The target is a putative conserved secreted protein from Ixodes.

Target sequence: MRKPALRRSVWGPIVIAAAIAETAAFGVSYFYYRRLNHSQEYRYWMYQNFKPGLELYYKTGEILGDSKVRTYDYSTWGVNE

Starting antibody Fv, with each chain numbered sequentially: VH: QVQLVQSGAEVKKPGSSVKVSCKASGYGASRAIIHWVRQAPGQGLEWMGEIDISSGKTDYNQRFKGRVTITADESTSTAYMELSSLRSEDTAVYYCARGVMINGMWYHIWGQGTLVTVSS VL: DIVMTQTPLSLSVTPGQPASISCRSSQSLEKFFLPSVLHWYLQKPGQSPQLLIYEVSNRASGVPDRFSGSGSGTDFTLKISRVEAEDVGVYYCMQEFDYRWTFGQGTKLEIK

Modelled complex:
Amino acid sequence: MRKPALRRSVWGPIVIAAAIAETAAFGVSYFYYRRLNHSQEYRYWMYQNFKPGLELYYKTGEILGDSKVRTYDYSTWGVNE
Amino acid sequence: QVQLVQSGAEVKKPGSSVKVSCKASGYGASRAIIHWVRQAPGQGLEWMGEIDISSGKTDYNQRFKGRVTITADESTSTAYMELSSLRSEDTAVYYCARGVMINGMWYHIWGQGTLVTVSS
Amino acid sequence: DIVMTQTPLSLSVTPGQPASISCRSSQSLEKFFLPSVLHWYLQKPGQSPQLLIYEVSNRASGVPDRFSGSGSGTDFTLKISRVEAEDVGVYYCMQEFDYRWTFGQGTKLEIK
């Protein structure tokens, strides 16, 4: 006969592993966010190499704060989008 | 060749206005964002505002209390800065500046400066 | 708004010796999705300002490697490992926050 405690015991390590992975993902994401927010050179690298990530950054700033960062970056880079 | 060329020096009386031009040329000139910075004799640099030549959108330093008006003509890639109700303390060199990336290299390009002298 | 404070305001240095200029902003510019960066400019006598260091620590094109920048938060430093006669002029830090510009008061560097 299986008891609920044994099933919860099996799920406990899984929940801990998920929490660790989520914490690591937030840490990595925060690191890249800080670079995006403090370096136009890094945003240019993202424009060339991971455009969807840069787009998310721009959209978030435009929605939350009516940001003009995209316009300035495109002006500096000579981009016609 | 990327450059910013400004209009010539001016002598003005108190209470009048002055309009300084800044013509952008070279890569990205019609999409340039032009900043205006002034420097009184023997003093530091003071940011006045900026304009996106392509959209005409501006942003101003509030210290000038609405006395500054920045406009642009996209067809000639030229920005204009007009300062009204001039005072003697507005005597300064007025610069325009832009940021640009050329061949992966970062540049801040400044105009040659325009001396505006306000005296009675 | 933001005030950038440079120290010292005047600096006299023997050729070949190091120099250090500090720049402090009145507040931390860690705002979400609003970019904030610090640049250093040199204005030589009779010239327009020229970019020296961008984004805290990156040397602009043509700038000798004796110039270096560092810092974070509110405190930033420009260092010159060996001052040369051609380095005379006024050094400005500039904070670019959401593409608005704020300059420090300037530091005049002289030889002697």
């Amino acid at each position: 006969m299986r008891k609920p405690a044994l099933r919860r015991s099996v799920w406990g390590p899984i929940v801990i592993a998920a929490a660790i992975a989520e914490t690591a993902a937030f840490g990595v994401s925060y690191f890249y966010y800080r670079r995006l927010n403090h370096s136009q050179e890094y945003r240019y690298w993202m424009y060339q190499n991971f455009k969807p990530g840069l787009e998310l950054y721009y959209k978030t700033g435009e929605i939350l704060g009516d940001s003009k960062v995209r316009t300035y970056d495109y002006s500096t880079w000579g981009v016609n989008e | 060749q990327v450059q910013l060329v400004q209009s010539g020096a001016e002598v003005k009386k108190p209470g009048s206005s002055v309009k300084v031009s800044c013509k952008a040329s070279g890569y990205g000139a019609s999409r340039a964002i032009i900043h205006w910075v002034r420097q009184a004799p023997g003093q530091g640099l003071e940011w006045m505002g900026e304009i996106d030549i392509s959209s005409g959108k501006t942003d101003y330093n509030q210290r000038f209390k609405g006395r500054v008006t920045i406009t642009a003509d996209e067809s000639t890639s030229t920005a204009y800065m007009e300062l009204s109700s001039l005072r003697s303390e507005d005597t300064a060199v007025y610069y325009c500046a832009r940021g640009v990336m050329i061949n992966g290299m970062w540049y801040h390009i400044w105009g040659q400066g325009t001396l505006v002298t306000v005296s009675s | 708004d933001i005030v950038m404070t440079q120290t010292p305001l005047s600096l006299s240095v023997t050729p070949g010796q190091p120099a250090s200029i500090s720049c402090r902003s009145s507040q931390s510019l860690e705002k979400f999705f609003l970019p904030s960066v610090l640049h250093w400019y040199l204005q030589k006598p009779g010239q327009s300002p020229q970019l020296l260091i961008y984004e805290v620590s990156n040397r602009a094109s043509g700038v000798p490697d004796r110039f270096s920048g560092s810092g974070s938060g509110t405190d930033f430093t420009l260092k010159i490992s060996r001052v040369e006669a051609e380095d005379v002029g006024v050094y400005y830090c500039m904070q670019e926050f959401d593409y608005r510009w704020t300059f420090g008061q300037g530091t005049k560097l002289e030889i002697k």

All structures here are modeled, and the effects on binding estimated from them have not been tested by experiment.

Trial 1 swaps light Glu55 to Asn, in CDR-L2, and is predicted to be neutral. The glutamate hydrogen bonds to target Ser39 and the backbone of Gln40 and Glu41, but it also sits near the negative charge of Glu41. Asparagine bonds to the backbone of target His38 instead. Relief from repulsion may offset the lost bonds. The starting design remains the current lead.

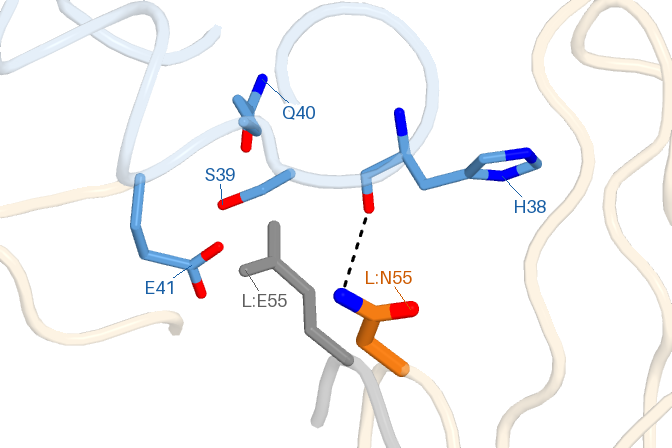
Light Glu55 to Asn, with the old side chain in gray, the new one in orange, and target His38, Ser39, Gln40 and Glu41 in blue. Each close-up shows one of several predicted models, with close polar atoms joined by dashes; the description keeps to bonds found in a majority of the models.

Trial 2 changes light Val37 to Leu, in CDR-L1, and the variant is expected to be a weaker binder. Valine rests against target His38. The leucine variant cannot be placed reliably on the target, so there are no new contacts to explain the result. Valine stays.

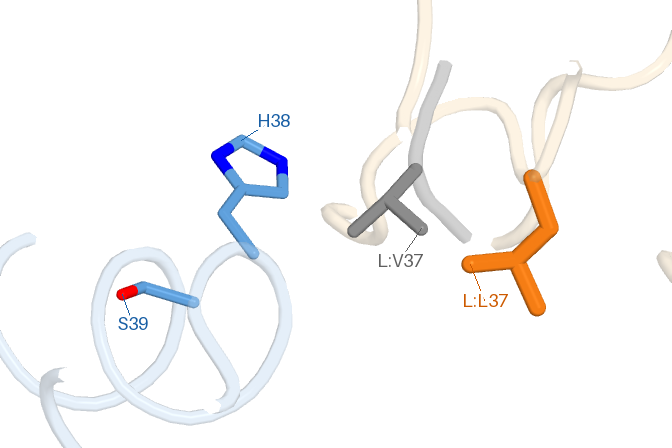
Light Val37 to Leu, with target His38 and Ser39.

In trial 3, light Lys31 to His is predicted to leave binding about the same. Lysine hydrogen bonds to target Asn37 through its backbone, whereas histidine only grazes that residue. Nearby, light Phe33 loses its backbone bonds to target Tyr33 and Asn37. The contacts do not reveal why these losses are tolerated, and the swap is not kept.

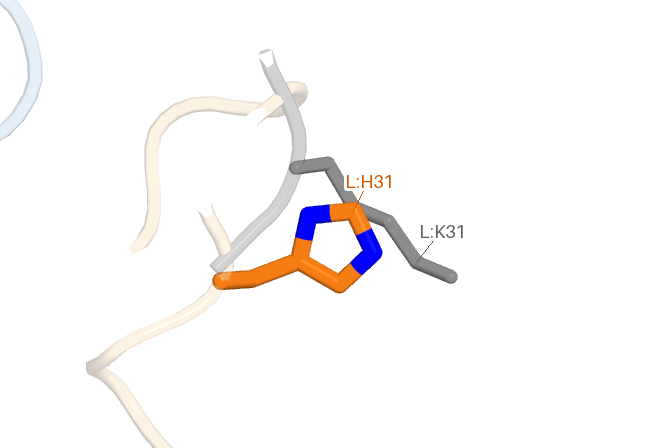
Light Lys31 to His, with no target residue near enough to be drawn.

Trial 4 takes light Tyr99 to Glu, in CDR-L3, with a neutral predicted effect. Tyrosine hydrogen bonds to target Arg43 and Asp73 and lies against Val69 and Tyr72. Glutamate retains only the Tyr72 contact, while light Glu96 replaces heavy Glu50 as that ring's hydrogen-bond partner. Neighboring residues may be compensating, and the current lead stands.

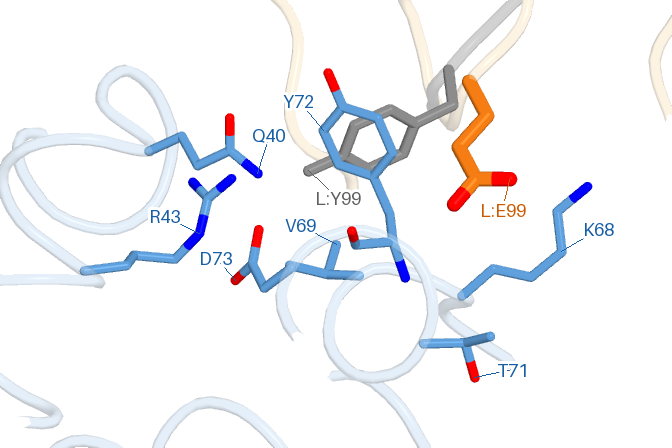
Light Tyr99 to Glu, with target residues including Arg43, Val69, Tyr72 and Asp73.

Heavy Gly99 to Ser, in CDR-H3, is trial 5, and it is predicted to be neutral. Both residues merely brush target Thr76. The added hydroxyl finds no partner on the target, which probably explains the indifference. Glycine is retained.

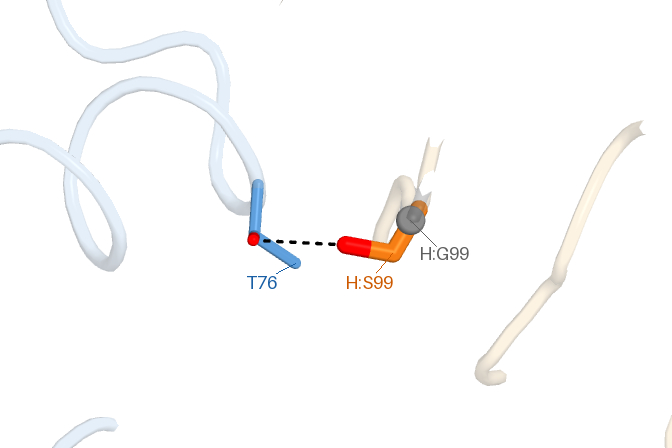
Heavy Gly99 to Ser, with target Thr76.

Trial 6, heavy Arg98 to Gln, gives a variant expected to bind about as well as the current lead. Arginine scarcely reaches target Ser75, and glutamine has no lasting contact, so this position seems peripheral. The salt bridge between heavy Glu50 and target Lys68 also disappears at no evident cost. The swap is set aside.

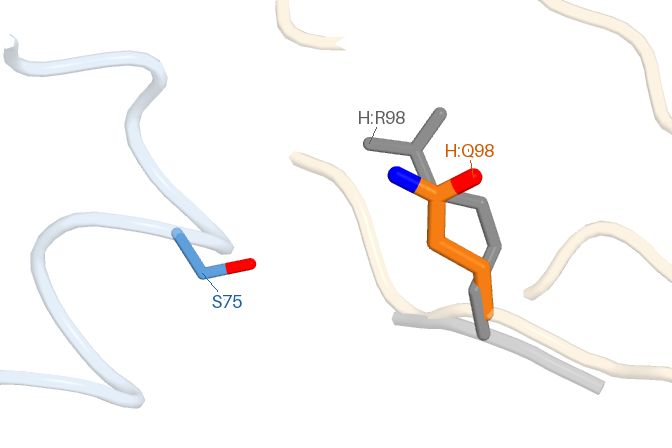
Heavy Arg98 to Gln, with target Ser75.

For trial 7, heavy Glu50 to Tyr in CDR-H2, the prediction is neutral. Glutamate pairs with target Lys68 and hydrogen bonds to Tyr72, while tyrosine only skims Lys68. However, light Asp98 takes over the salt bridge, and heavy His35 and light Glu96 bond to target Tyr72. Polar contacts may be dispensable when substitutes lie close by. Glutamate stays.

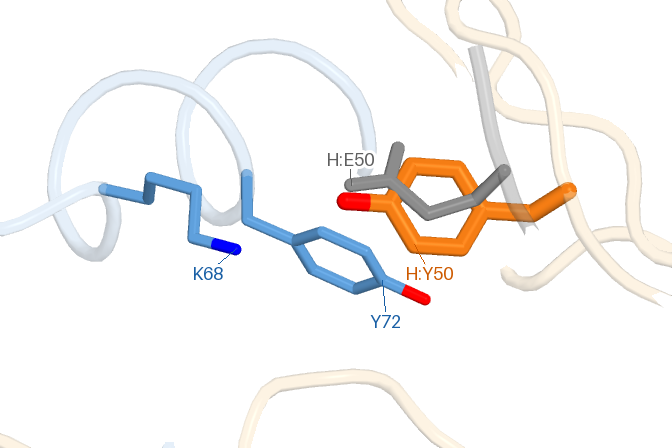
Heavy Glu50 to Tyr, with target Lys68 and Tyr72.

Trial 8 swaps heavy Trp106 to Leu, in CDR-H3, and the result is expected to be a stronger binder. Tryptophan presses against target Thr76, whereas leucine makes only glancing contact with Thr76 and Gln40. These contacts do not account for the gain, though a smaller hydrophobic side chain might let the loop settle more comfortably. This variant becomes the current lead.

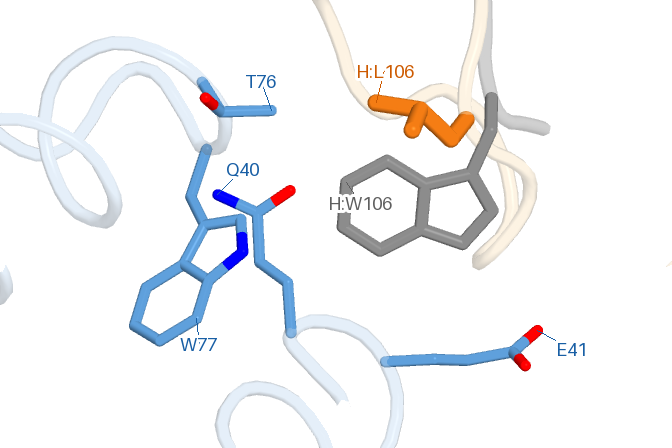
Heavy Trp106 to Leu, with target Gln40, Glu41, Thr76 and Trp77.

In trial 9, heavy Arg31 to Lys, in CDR-H1, is predicted to be neutral. Lysine preserves the backbone bond to target Ser75 and the packing against Val79 and Asn80, but lacks arginine's hydrogen bonds to the latter pair. The backbone and a long side chain may therefore matter more than the guanidinium group. The current lead keeps arginine.

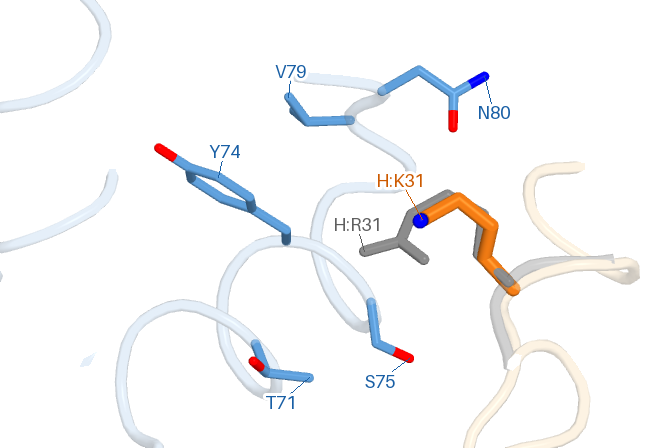
Heavy Arg31 to Lys, with target residues including Ser75, Val79 and Asn80.

Trial 10 changes heavy Glu50 to Pro, and little difference in binding is expected. Proline makes no stable contact, giving up the salt bridge to target Lys68 and both the hydrogen bond and packing with Tyr72. Taken with the tyrosine variant, this suggests that the glutamate contributes little overall. The swap is not carried forward.

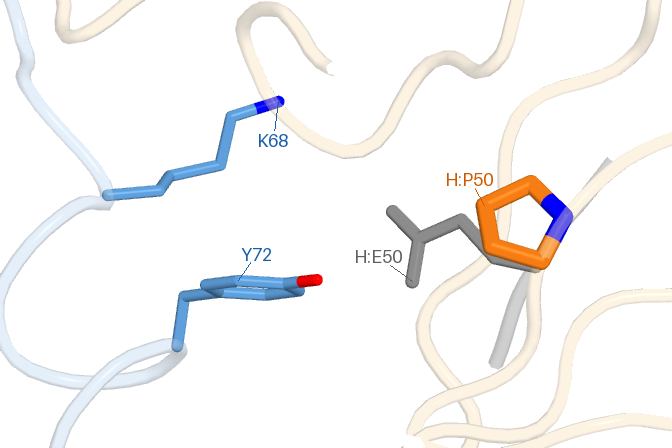
Heavy Glu50 to Pro, with target Lys68 and Tyr72.

Light Leu34 to Arg, in CDR-L1, is trial 11, and it is predicted to be beneficial. In the current lead, leucine hardly meets target Asn37. Arginine bonds to Asn37 through its backbone and extends to target Asp66, lying against it and forming a salt bridge. A long, positive side chain plausibly suits this acidic loop residue. Elsewhere, heavy Met101 and light Tyr54 gain packing against target Glu41, although some polar contacts lapse. The swap joins heavy Leu106 in the current lead.

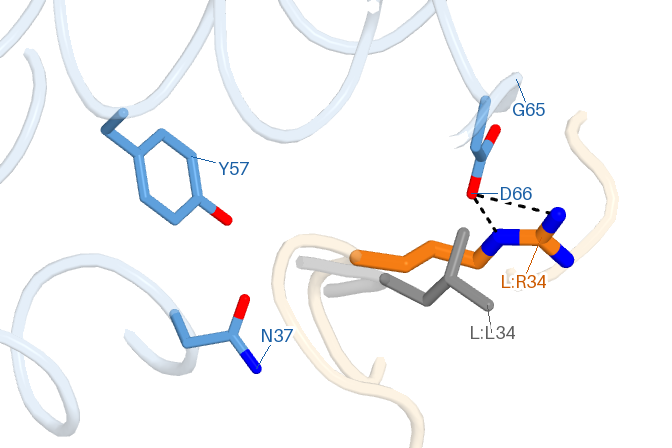
Light Leu34 to Arg, with target Asn37, Tyr57, Gly65 and Asp66.

Trial 12 takes heavy Gly99 to Ile, with no appreciable change in predicted binding. Glycine grazes target Ser75 and Thr76, and isoleucine grazes only Thr76. As with serine, a side chain seems to fit without engaging the target. Note that the salt bridge from light Arg34 to target Asp66 is lost without apparent penalty. Glycine remains.

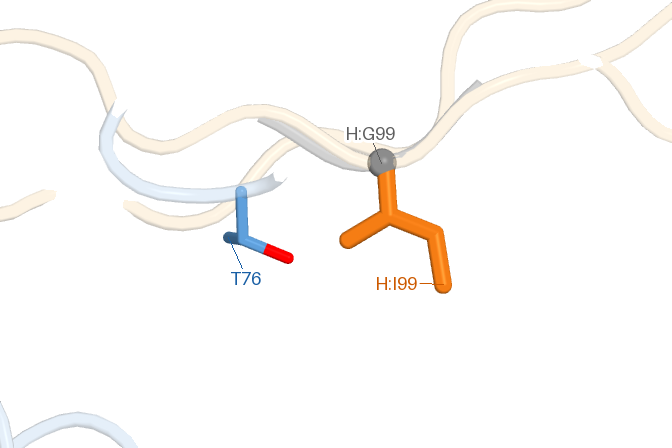
Heavy Gly99 to Ile, with target Thr76.

With heavy Met101 to Lys, in CDR-H3, trial 13 is expected to yield a weaker binder. Methionine nestles among target Gln40, Glu41, Tyr44, Thr76 and Trp77. Lysine keeps the backbone bond to Thr76 and the aromatic contacts, but loses Gln40 and Glu41, forming no salt bridge with the glutamate. Placing an unpaired charge in this partly hydrophobic site is probably costly, and methionine is kept.

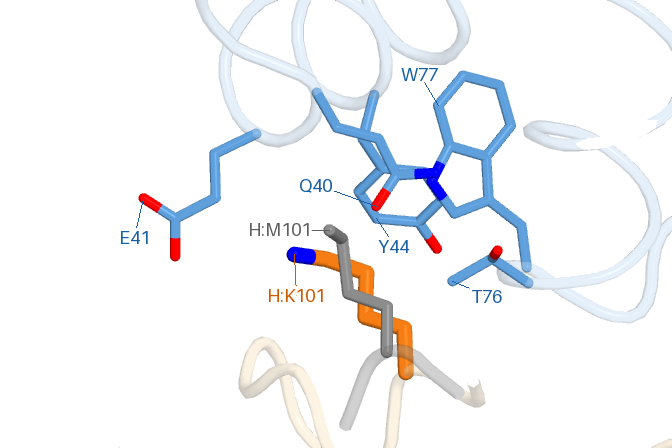
Heavy Met101 to Lys, with target Gln40, Glu41, Tyr44, Thr76 and Trp77.

Trial 14 swaps light Val37 to Tyr and is predicted to be beneficial. Valine has no persistent contact in the current lead, while tyrosine reaches target Val69. The heavy Leu106 backbone gains a hydrogen bond to target Glu41, and light Arg34 trades its salt bridge for a bond to the backbone of target Asp66. Since leucine was predicted to be deleterious here, the ring's reach and shape may matter more than added bulk, although that trial used an earlier lead. Tyrosine is carried forward.

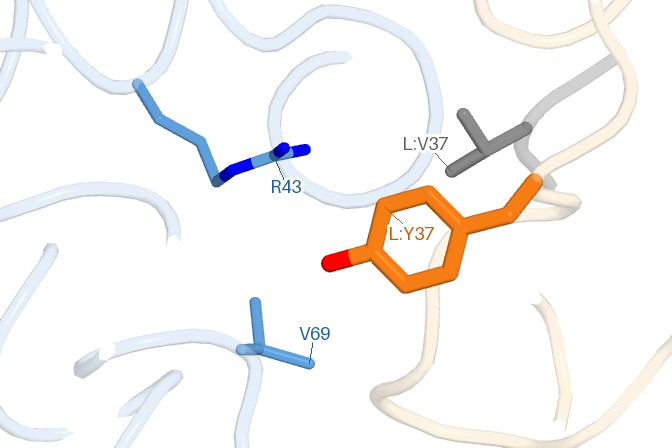
Light Val37 to Tyr, with target Arg43 and Val69.

In trial 15, light Pro35 to Thr is predicted to be deleterious. Proline sits against target Val69, whereas threonine lies against Asn37 and His38. New contacts form nearby, but the backbone bonds from light Arg34 to target Asn37 and from heavy Leu106 to target Glu41 are lost. Proline restricts the backbone and may hold CDR-L1 in a useful shape. It stays in the current lead.

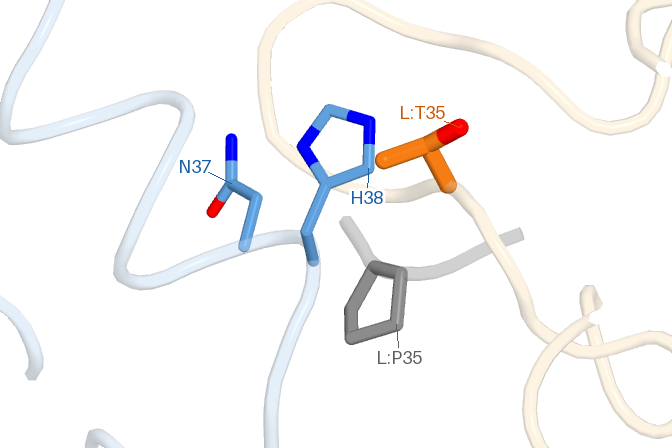
Light Pro35 to Thr, with the old binder laid onto the new pose beside target Asn37 and His38.

Trial 16 changes heavy Gly104 to Trp, in CDR-H3, and a weaker binder is expected. Glycine lightly touches target Glu41 and Tyr44, while tryptophan spreads over Tyr44, Trp45 and Gln48. Yet heavy Met101 loses target Gln40, heavy Leu106 loses its bond to target Glu41, and light Tyr54 loses its bond to target Ser39. The large ring may gain its contacts by displacing its neighbors, and the swap is dropped.

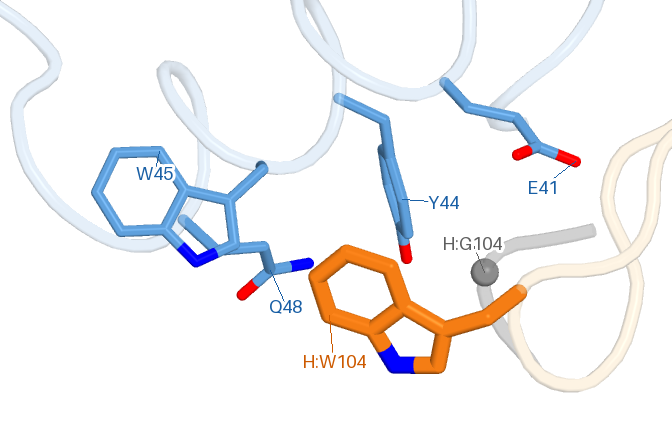
Heavy Gly104 to Trp, with target Glu41, Tyr44, Trp45 and Gln48.

Light Arg34 to Asn, in trial 17, is predicted to be deleterious. The backbone bond to target Asn37 survives, but the bond to the Asp66 backbone does not, and light Tyr37 leaves target Val69. Like leucine, asparagine is shorter than arginine and uncharged, which supports the idea that reaching Asp66 is what helps. Arginine is retained.

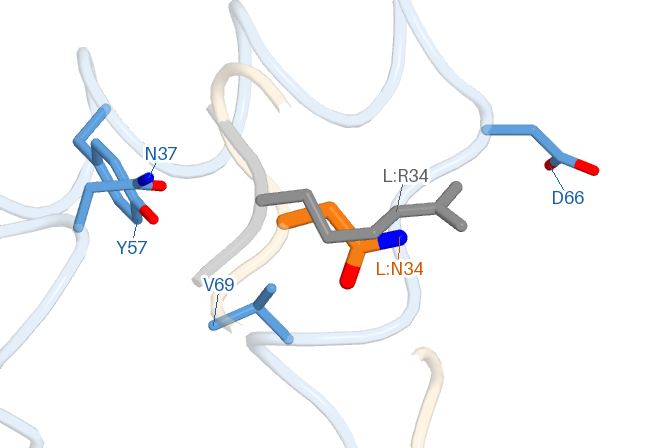
Light Arg34 to Asn, with target Asn37, Tyr57, Asp66 and Val69.

Trial 18 swaps heavy Gly28 to Tyr, in CDR-H1, and the predicted effect is neutral. Glycine just brushes target Gly78. The new tyrosine covers target Trp77 and Gly78, but heavy Tyr27 loses its hold on those same residues. One ring apparently substitutes for the other, so the current lead is unchanged.

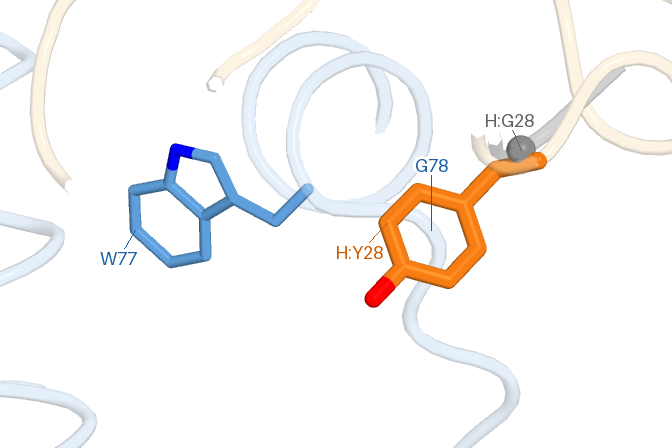
Heavy Gly28 to Tyr, with target Trp77 and Gly78.

The best design of the series is that of trial 14, combining heavy Trp106 to Leu, light Leu34 to Arg and light Val37 to Tyr. It is expected to be a far stronger binder than the start, and its interface is modeled with moderate confidence.

Final design: VH: QVQLVQSGAEVKKPGSSVKVSCKASGYGASRAIIHWVRQAPGQGLEWMGEIDISSGKTDYNQRFKGRVTITADESTSTAYMELSSLRSEDTAVYYCARGVMINGMLYHIWGQGTLVTVSS VL: DIVMTQTPLSLSVTPGQPASISCRSSQSLEKFFRPSYLHWYLQKPGQSPQLLIYEVSNRASGVPDRFSGSGSGTDFTLKISRVEAEDVGVYYCMQEFDYRWTFGQGTKLEIK

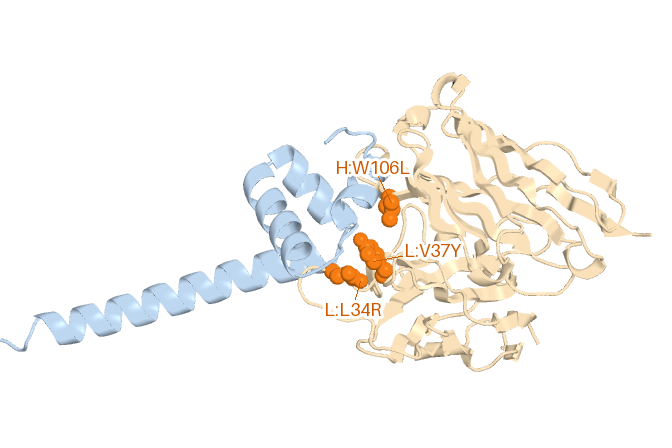
The whole final complex, with the target in pale blue, the binder in pale orange and the side chains that differ from the start as orange spheres.

Against this target, the predictions favor an interface carried largely by CDR-L1 and CDR-H3. In the light chain, they prefer a long hydrogen-bond donor, arginine, at position 34 to reach target Asp66, with proline at 35 and tyrosine at 37 against target Val69. Light Phe33 lies on a largely hydrophobic patch that includes target Tyr33, Tyr57 and Leu64, although no swap tests it.

In the heavy chain, the predictions favor uncharged, flexible methionine at 101 against target Tyr44 and Trp77, with glycine at 104 and leucine at 106. Heavy Tyr27, Arg31 and Ile33 extend the modeled interface along the target from Tyr72 to Asn80. Heavy positions 50 and 99 accept quite different side chains with little predicted effect.

The swaps to avoid, on these predictions, are lysine at heavy 101, bulky tryptophan at heavy 104 or 106, shorter uncharged residues at light 34, threonine at light 35 and leucine at light 37. A new contact appears most useful when it fits alongside those the neighboring residues already make.